The target is the large ribosomal subunit protein eL31 from the TACK group of archaea: MSEEESKTRETVEEPIAEEDIVLERIYIVPLWKVRSRGRGLHRTKKAVRFLRQFIARHMKNPNVKISTDVNEELWKDGIRNPPRRIKVRVVLTKDDTVWVLPPKE

The starting binder is a nanobody, numbered sequentially along its chain: QVQLVESGGGLVQAGDSLTLSCAASGRTDSIARIGWFRQHPGKEREFVASIYSVEGAIYYADSVKGRFTISRDDVKNMVYLQMNSLKPEDTAVYYCAAKVIVTDGGYEYLEDYWGQGTQVTVSS

Structure prediction before any mutation:
């Protein structure tokens, strides 16, 4: 098996060069208010949508891109069990993109 | 939805200062980013400076950093570009530009709006 295949899946990177960063913020986003009808079947999907809307509103920019790592954190316990809150690092870049990234160690 | 009108261009000597103004009207509360581009003769427009609505973050092109200052008056809906130590290389048509949040069919996205441009000429 070629190692090239895993490389081409655009595993996330933080290839955001420091000179491209306009603003960087940390948010702890409350997701526990997300509700769904019935048995909560789409709670995680609604949590992802809520996170996107929260960041777009606070950053005043609708061009929000949630990183693979943050998306995995949201979905790790299935469609019904989003985390009650999520800590994210949010970076606005010169091209008017708002990146939602995991916090730095 | 947003109208941008520049003023303050003109002819100056190298080393002089000049202030450009941009009057914004319409749905100015939907502006995500506003600033200045310039177009040299025979060239494409290039970025000069901008102010982001989030926290008022400011960014300058390397070629003007330290000489130009962008500022904003939110009460008057005015954006200014103070240009100091002007060089003949700064000769261009200067455009006010904004990225505006637009909602269409329930989707939000950024749309570009441009002013008419104002000529700045710097003679040796």
């Amino acid at each position: 098996m070629s190692e090239e295949e895993s490389k081409t899946r655009e595993t996330v990177e933080e290839p955001i060069a420091e000179e491209d960063i306009v603003l960087e913020r940390i948010y702890i986003v409350p997701l526990w208010k997300v509700r769904s009808r019935g048995r909560g079947l789409h709670r995680t999907k609604k949590a992802v949508r809520f996170l996107r809307q929260f960041i777009a509103r606070h950053m005043k920019n609708p061009n929000v891109k949630i990183s693979t790592d943050v998306n995995e954190e949201l979905w790790k316990d299935g469609i019904r069990n989003p985390p009650r809150r999520i800590k994210v690092r949010v970076v606005l870049t010169k091209d008017d993109t708002v990146w939602v990234l995991p916090p730095k160690e | 939805q947003v109208q941008l009108v520049e003023s303050g261009g003109g002819l100056v000597q190298a080393g002089d200062s000049l202030t450009l103004s941009c009057a914004a009207s319409g749905r100015t509360d939907s502006i995500a980013r506003i600033g200045w581009f310039r177009q040299h003769p025979g060239k494409e427009r290039e970025f000069v400076a901008s102010i982001y609505s989030v926290e008022g973050a400011i960014y300058y092109a390397d070629s003007v950093k330290g000489r130009f200052t962008i500022s904003r008056d939110d009460v008057k809906n005015m954006v200014y570009l103070q240009m100091n130590s002007l060089k003949p290389e700064d000769t261009a048509v200067y455009y006010c530009a904004a990225k505006v949040i637009v909602t269409d069919g329930g989707y939000e996205y950024l749309e570009d709006y441009w002013g008419q441009g104002t000529q700045v000429t710097v003679s040796s």

The site on the target combines hydrophobic residues (Val22, Leu23, Met59, Pro62, Leu92) with charged ones (Glu19, Arg25, Lys60, Lys94, Asp96). All three of the nanobody's binding loops, CDR1 to CDR3, reach it. Every structure and change in binding here comes from computation, not experiment. Each design edits the reference, the best binder so far, and is compared with it.

## Design 1: position 108

What does Glu108→Asn do in CDR3?

Result: Predicted affinity is about unchanged, and the edit is not kept. Both side chains rest against the target's Pro62, a contact that seems not to need a negative charge.

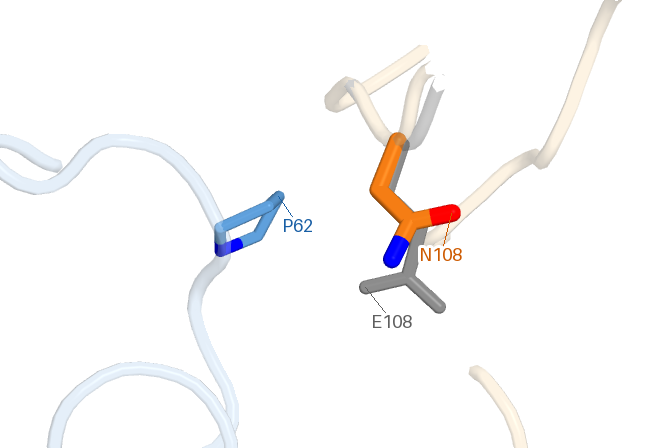
Glu108→Asn beside the target's Pro62, with the old side chain gray, the new one orange and target residues blue. Throughout, dashed lines are the polar contacts of just the one model drawn; the text counts only contacts that most of the models share.

## Design 2: positions 55 and 56

How does Glu55→Ala/Gly56→Asp fare in CDR2?

Result: Predicted affinity rises, and this design becomes the reference. Glu55 touches the target's Leu23 and forms a salt bridge with its Arg25, whereas alanine keeps only the Leu23 contact. Binder position 56 has no lasting contact before or after. The salt bridge appears dispensable, but the gain cannot be assigned to either edit alone.

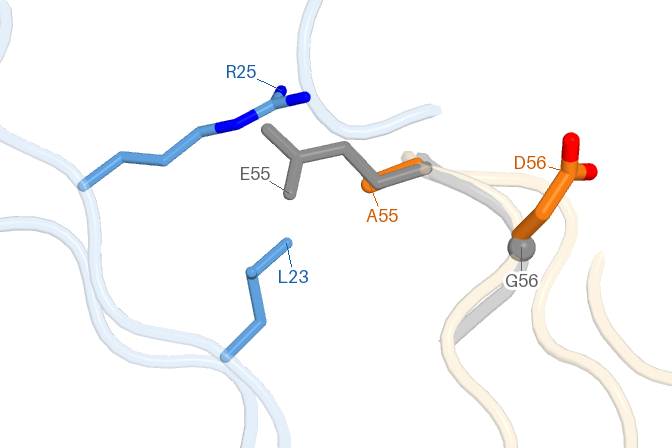
Glu55→Ala/Gly56→Asp with the target's Leu23 and Arg25.

## Design 3: positions 52 and 53

What follows from Tyr52→Leu/Ser53→Gly in CDR2?

Result: Predicted affinity falls sharply, and no reliable binding arrangement emerges. In the reference, Tyr52 lies against the target's Val22 and Leu92, while Ser53 only grazes its Lys60. Leucine lacks the broad aromatic ring, and glycine may loosen the loop. Either could contribute.

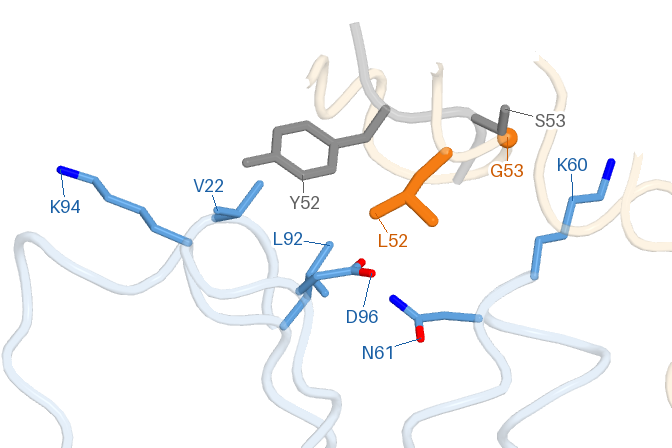
Tyr52→Leu/Ser53→Gly among the target's Val22, Lys60, Leu92 and Lys94.

## Design 4: positions 52 and 110

What about Tyr52→Val/Leu110→Gly, in CDR2 and CDR3?

Result: There is a large fall in predicted affinity, and the binder's placement becomes uncertain. Valine is much shorter than the tyrosine that spans the target's Val22 and Leu92, and glycine removes the side chain resting on its Pro62. Both edits probably cost hydrophobic packing.

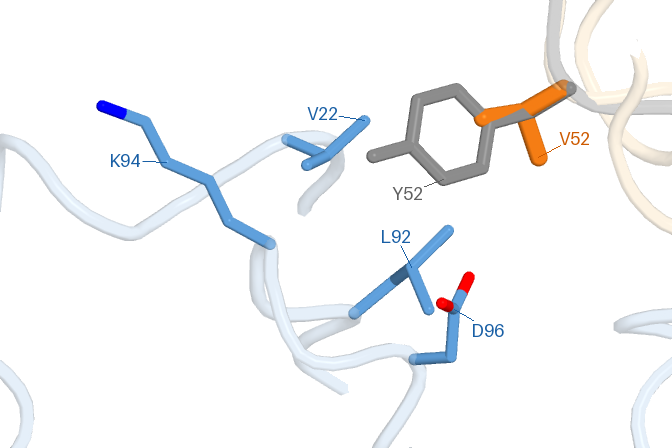
Tyr52→Val laid onto the earlier design's pose, near the target's Val22, Leu92, Lys94 and Asp96.

## Design 5: positions 59 and 108

How does the binder respond to Tyr59→Met/Glu108→Trp, in CDR2 and CDR3?

Result: Predicted affinity falls steeply. Methionine touches the target's Val22 and Lys94 but loses tyrosine's hydrogen bond to Lys94. Tryptophan extends beyond the target's Pro62 to its Ala56 and Arg57.

Elsewhere the binder's Val54 and Ala57 gain contacts, but its Arg33 loses a hydrogen bond to the target's Lys94 backbone, and its Lys99 and Ile101 lose packing against the target's Asp96 and Pro62, respectively. This suggests that the binder shifts into a poorer fit.

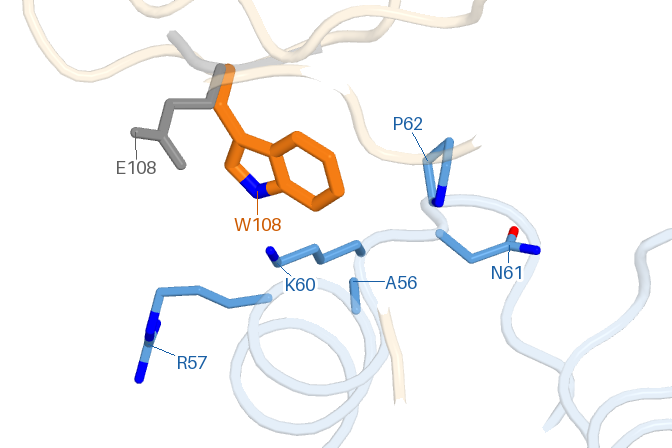
Glu108→Trp near the target's Ala56, Arg57 and Pro62, with the old binder laid onto the new pose.

## Design 6: positions 32 and 54

What happens with Ala32→Leu/Val54→Leu, in CDR1 and CDR2?

Result: Predicted affinity falls a long way, leaving no dependable model of the complex. In the reference, Ala32 just brushes the target's Lys60, and Val54 sits against its Leu23 and Met59. Both replacements are larger, so crowding at either position is plausible.

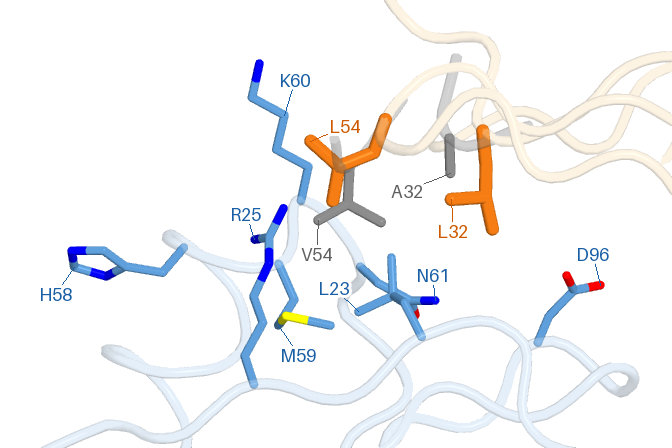
Ala32→Leu/Val54→Leu near the target's Leu23, Met59 and Lys60.

## Design 7: positions 54 and 108

Where does Val54→Ile/Glu108→Leu lead?

Result: It brings a large fall in predicted affinity. Isoleucine keeps valine's contacts with the target's Leu23 and Met59 and adds Arg25, while leucine still meets the target's Pro62. These contacts do not explain the loss.

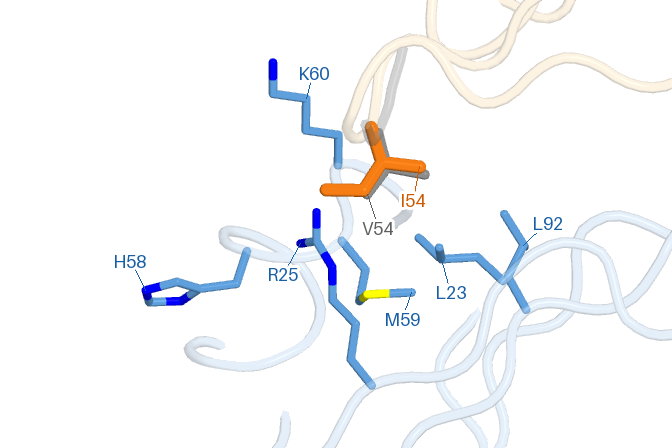
Val54→Ile with the target's Leu23, Arg25 and Met59.

## Design 8: positions 53 and 108

What is the effect of Ser53→Pro/Glu108→Ile?

Result: Predicted affinity falls heavily, and the binder cannot be placed with confidence. Ser53 hardly meets the target, but proline could distort CDR2 by restricting its backbone. Isoleucine also replaces a polar neighbor of the target's Pro62 with a branched hydrophobic one. The two effects cannot be separated.

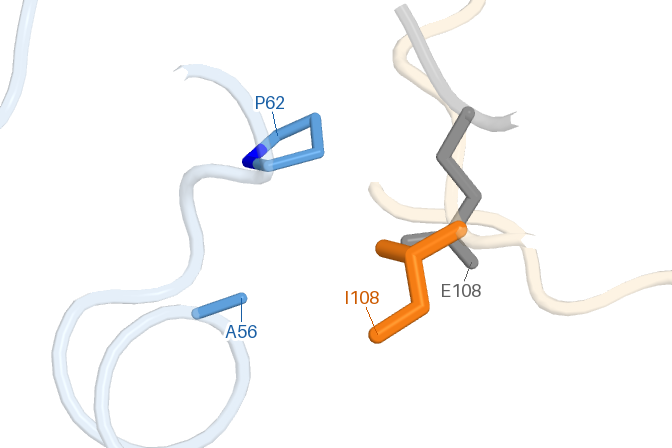
Glu108→Ile near the target's Ala56 and Pro62.

## Design 9: position 99

What does Lys99→Tyr do in CDR3?

Result: This edit alone makes predicted affinity fall sharply, with no convincing bound structure. In the reference, Lys99 lies against the target's Asp96 and forms a salt bridge with it. Tyrosine is neutral and bulky, so lost charge pairing and a poor fit are both likely causes.

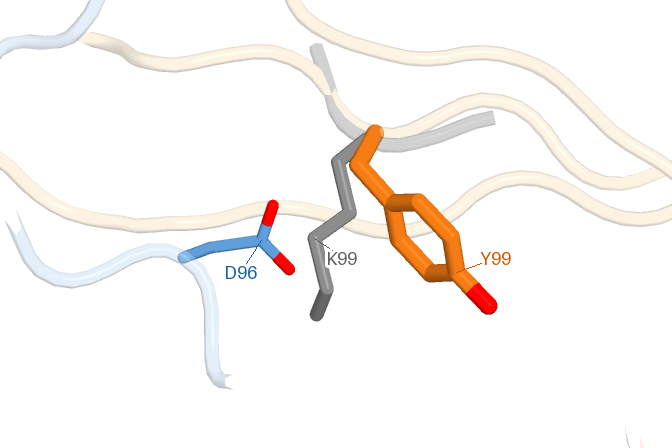
Lys99→Tyr laid onto the earlier design's pose, beside the target's Asp96.

## Design 10: position 52

How does Tyr52→Val fare by itself?

Result: Predicted affinity again falls steeply, and the placement is unreliable. This edit is therefore enough to produce a loss like that of design 4. Since the design with leucine here also fares badly, the target's Val22 and Leu92 seem to need the ring's reach and flat face, beyond hydrophobicity alone.

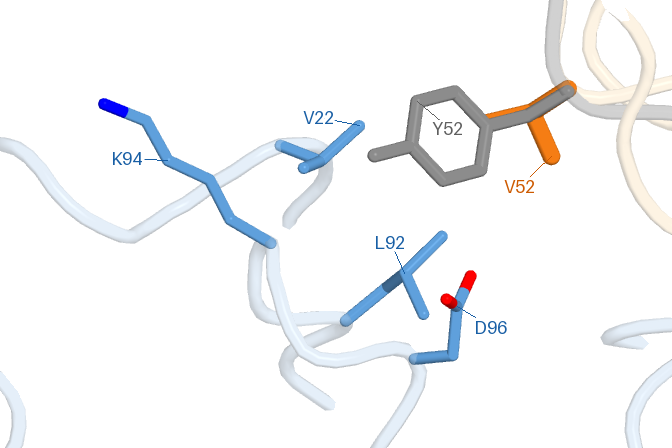
Tyr52→Val laid onto the earlier design's pose, with the target's Val22, Leu92, Lys94 and Asp96.

## Design 11: position 53

What comes of Ser53→Glu in CDR2?

Result: Predicted affinity holds about steady, and the edit is not adopted. Where serine only skims the target's Lys60, glutamate lies against it and forms a salt bridge. The attraction may be offset by the cost of taking both charges partly out of water.

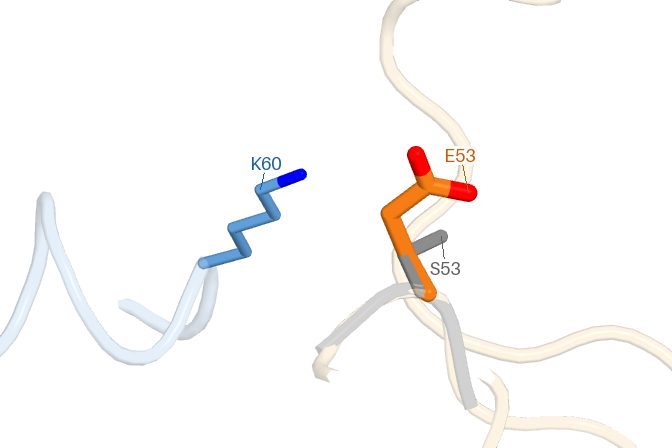
Ser53→Glu beside the target's Lys60.

## Design 12: positions 33 and 109

What about Arg33→Pro/Tyr109→His, in CDR1 and CDR3?

Result: The fall in predicted affinity is large, and no trustworthy arrangement is found. Arg33 hydrogen-bonds to the backbone of the target's Lys94 and forms a salt bridge with its Asp96, and proline can do neither. Tyr109 has only a glancing contact with the target's Pro62. Losing arginine is the likelier cause, though this pair cannot establish it.

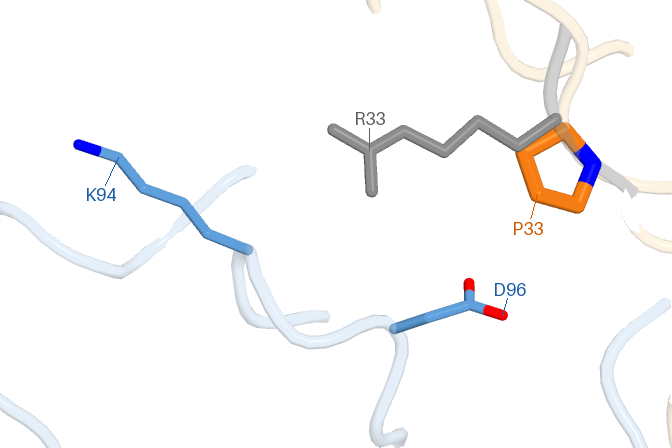
Arg33→Pro with the target's Lys94 and Asp96.

## Design 13: position 55

How does Ala55→Val affect the complex?

Result: Predicted affinity falls. Valine still touches the target's Leu23, but other contacts rearrange. The binder's Arg33 and Tyr59 lose their hydrogen bonds to the target's Lys94, while Tyr52 gains one to that residue's backbone and leaves the target's Leu92. Tyr59 also picks up the target's Val22. The branched side chain may nudge CDR2 out of position.

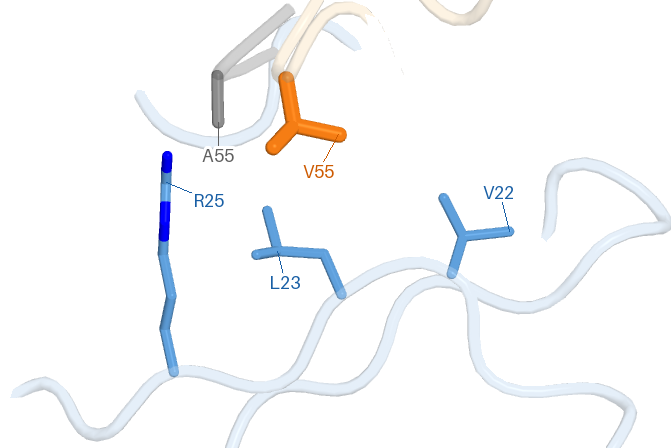
Ala55→Val near the target's Val22, Leu23 and Arg25.

## Design 14: positions 55 and 101

What follows from Ala55→Ile/Ile101→Thr, in CDR2 and CDR3?

Result: Predicted affinity falls far, and the bound structure is left uncertain. Isoleucine brings branched bulk to where alanine meets the target's Leu23, possibly repeating valine's problem. Threonine also offers less hydrophobic surface than Ile101 does to the target's Pro62.

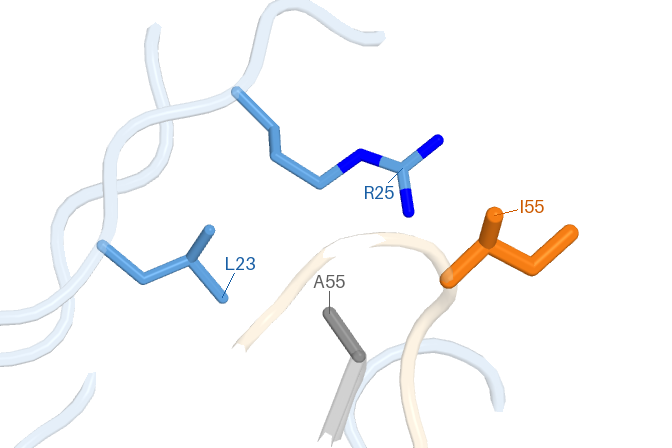
Ala55→Ile near the target's Leu23 and Arg25.

## Design 15: position 58

What does Ile58→Thr do in CDR2?

Result: Predicted affinity rises, making this the new reference. Neither side chain has a persistent target contact, so the effect is probably indirect. Neighboring Tyr59 trades its hydrogen bond to the target's Lys94 for one to the Glu19 backbone, and now rests on the target's Val22. The binder's Arg33 also gives up its hydrogen bond to the Lys94 backbone, which thus appears optional.

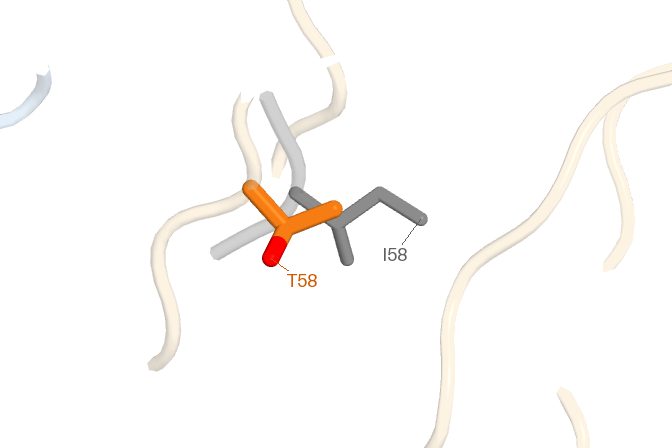
Ile58→Thr, with no target residue close enough to be drawn.

## Design 16: position 53

How does Ser53→Lys fare?

Result: Predicted affinity falls. The new lysine presses against the target's Lys60, and the binder's Ala55 loses touch with the target's Leu23. Glutamate is tolerated here in design 11, so repulsion between positive charges is a likelier cause than length.

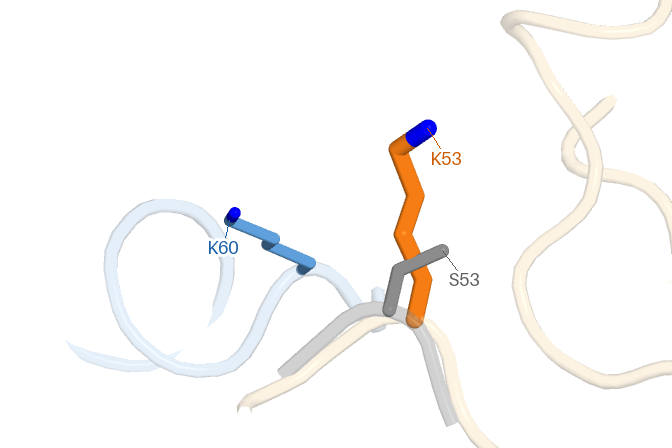
Ser53→Lys beside the target's Lys60.

## Design 17: position 101

What happens with Ile101→Thr alone?

Result: There is a fall in predicted affinity. Threonine still meets the target's Pro62, but is smaller and more polar, so probably packs less well against its ring. The binder's Ala55 also loses the target's Leu23, while Tyr52 gains a hydrogen bond to the target's Lys94 backbone.

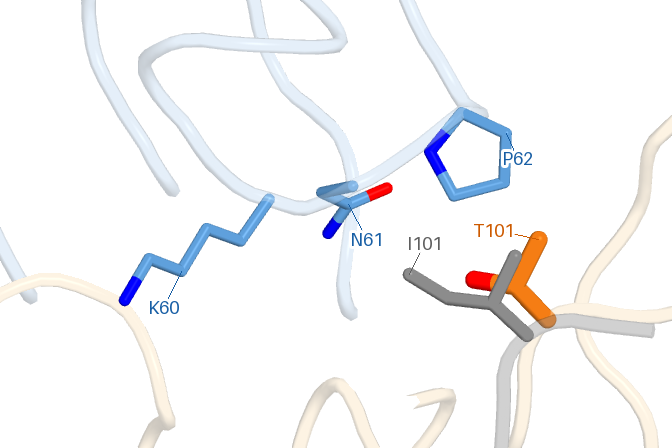
Ile101→Thr with the target's Lys60, Asn61 and Pro62.

## What the target wants

The best binder is design 15, carrying Glu55→Ala/Gly56→Asp/Ile58→Thr. Its predicted affinity is far above that of the start, and its interface is modelled with confidence.

Its sequence is: QVQLVESGGGLVQAGDSLTLSCAASGRTDSIARIGWFRQHPGKEREFVASIYSVADATYYADSVKGRFTISRDDVKNMVYLQMNSLKPEDTAVYYCAAKVIVTDGGYEYLEDYWGQGTQVTVSS

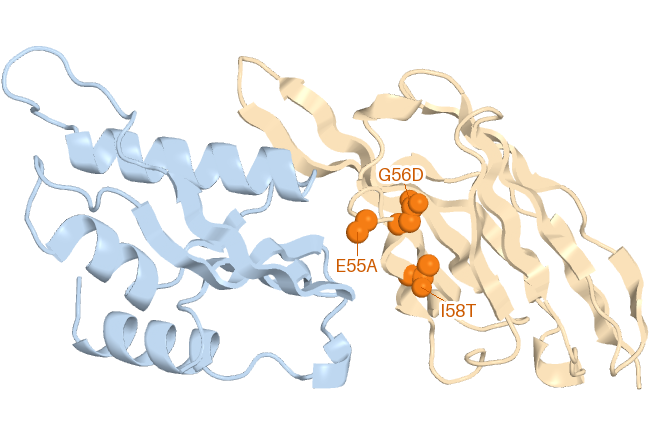
The whole final complex, with the target pale blue, the binder pale orange and side chains that differ from the start as orange spheres.

The predictions favor an aromatic Tyr52 over the target's Val22 and Leu92, a positive Lys99 by its Asp96, and a hydrophobic Ile101 on its Pro62. They also favor a small Ala55 against the target's Leu23, together with the binder's Asp56 and Thr58, which make no steady contact.

Support is less direct for residues changed only in pairs. These are Arg33, which pairs with the target's Asp96; Val54, on its Leu23 and Met59; Tyr59, by its Glu19, Val22 and Lys94; and Leu110, on its Pro62 and Asp96. Binder position 108 accepts polar glutamate or asparagine, while every pair placing a hydrophobic residue there fares badly.

The predictions argue against shrinking Tyr52, replacing Lys99 with a neutral ring, making position 101 polar, branching at position 55, or placing a positive charge at position 53, next to the target's Lys60.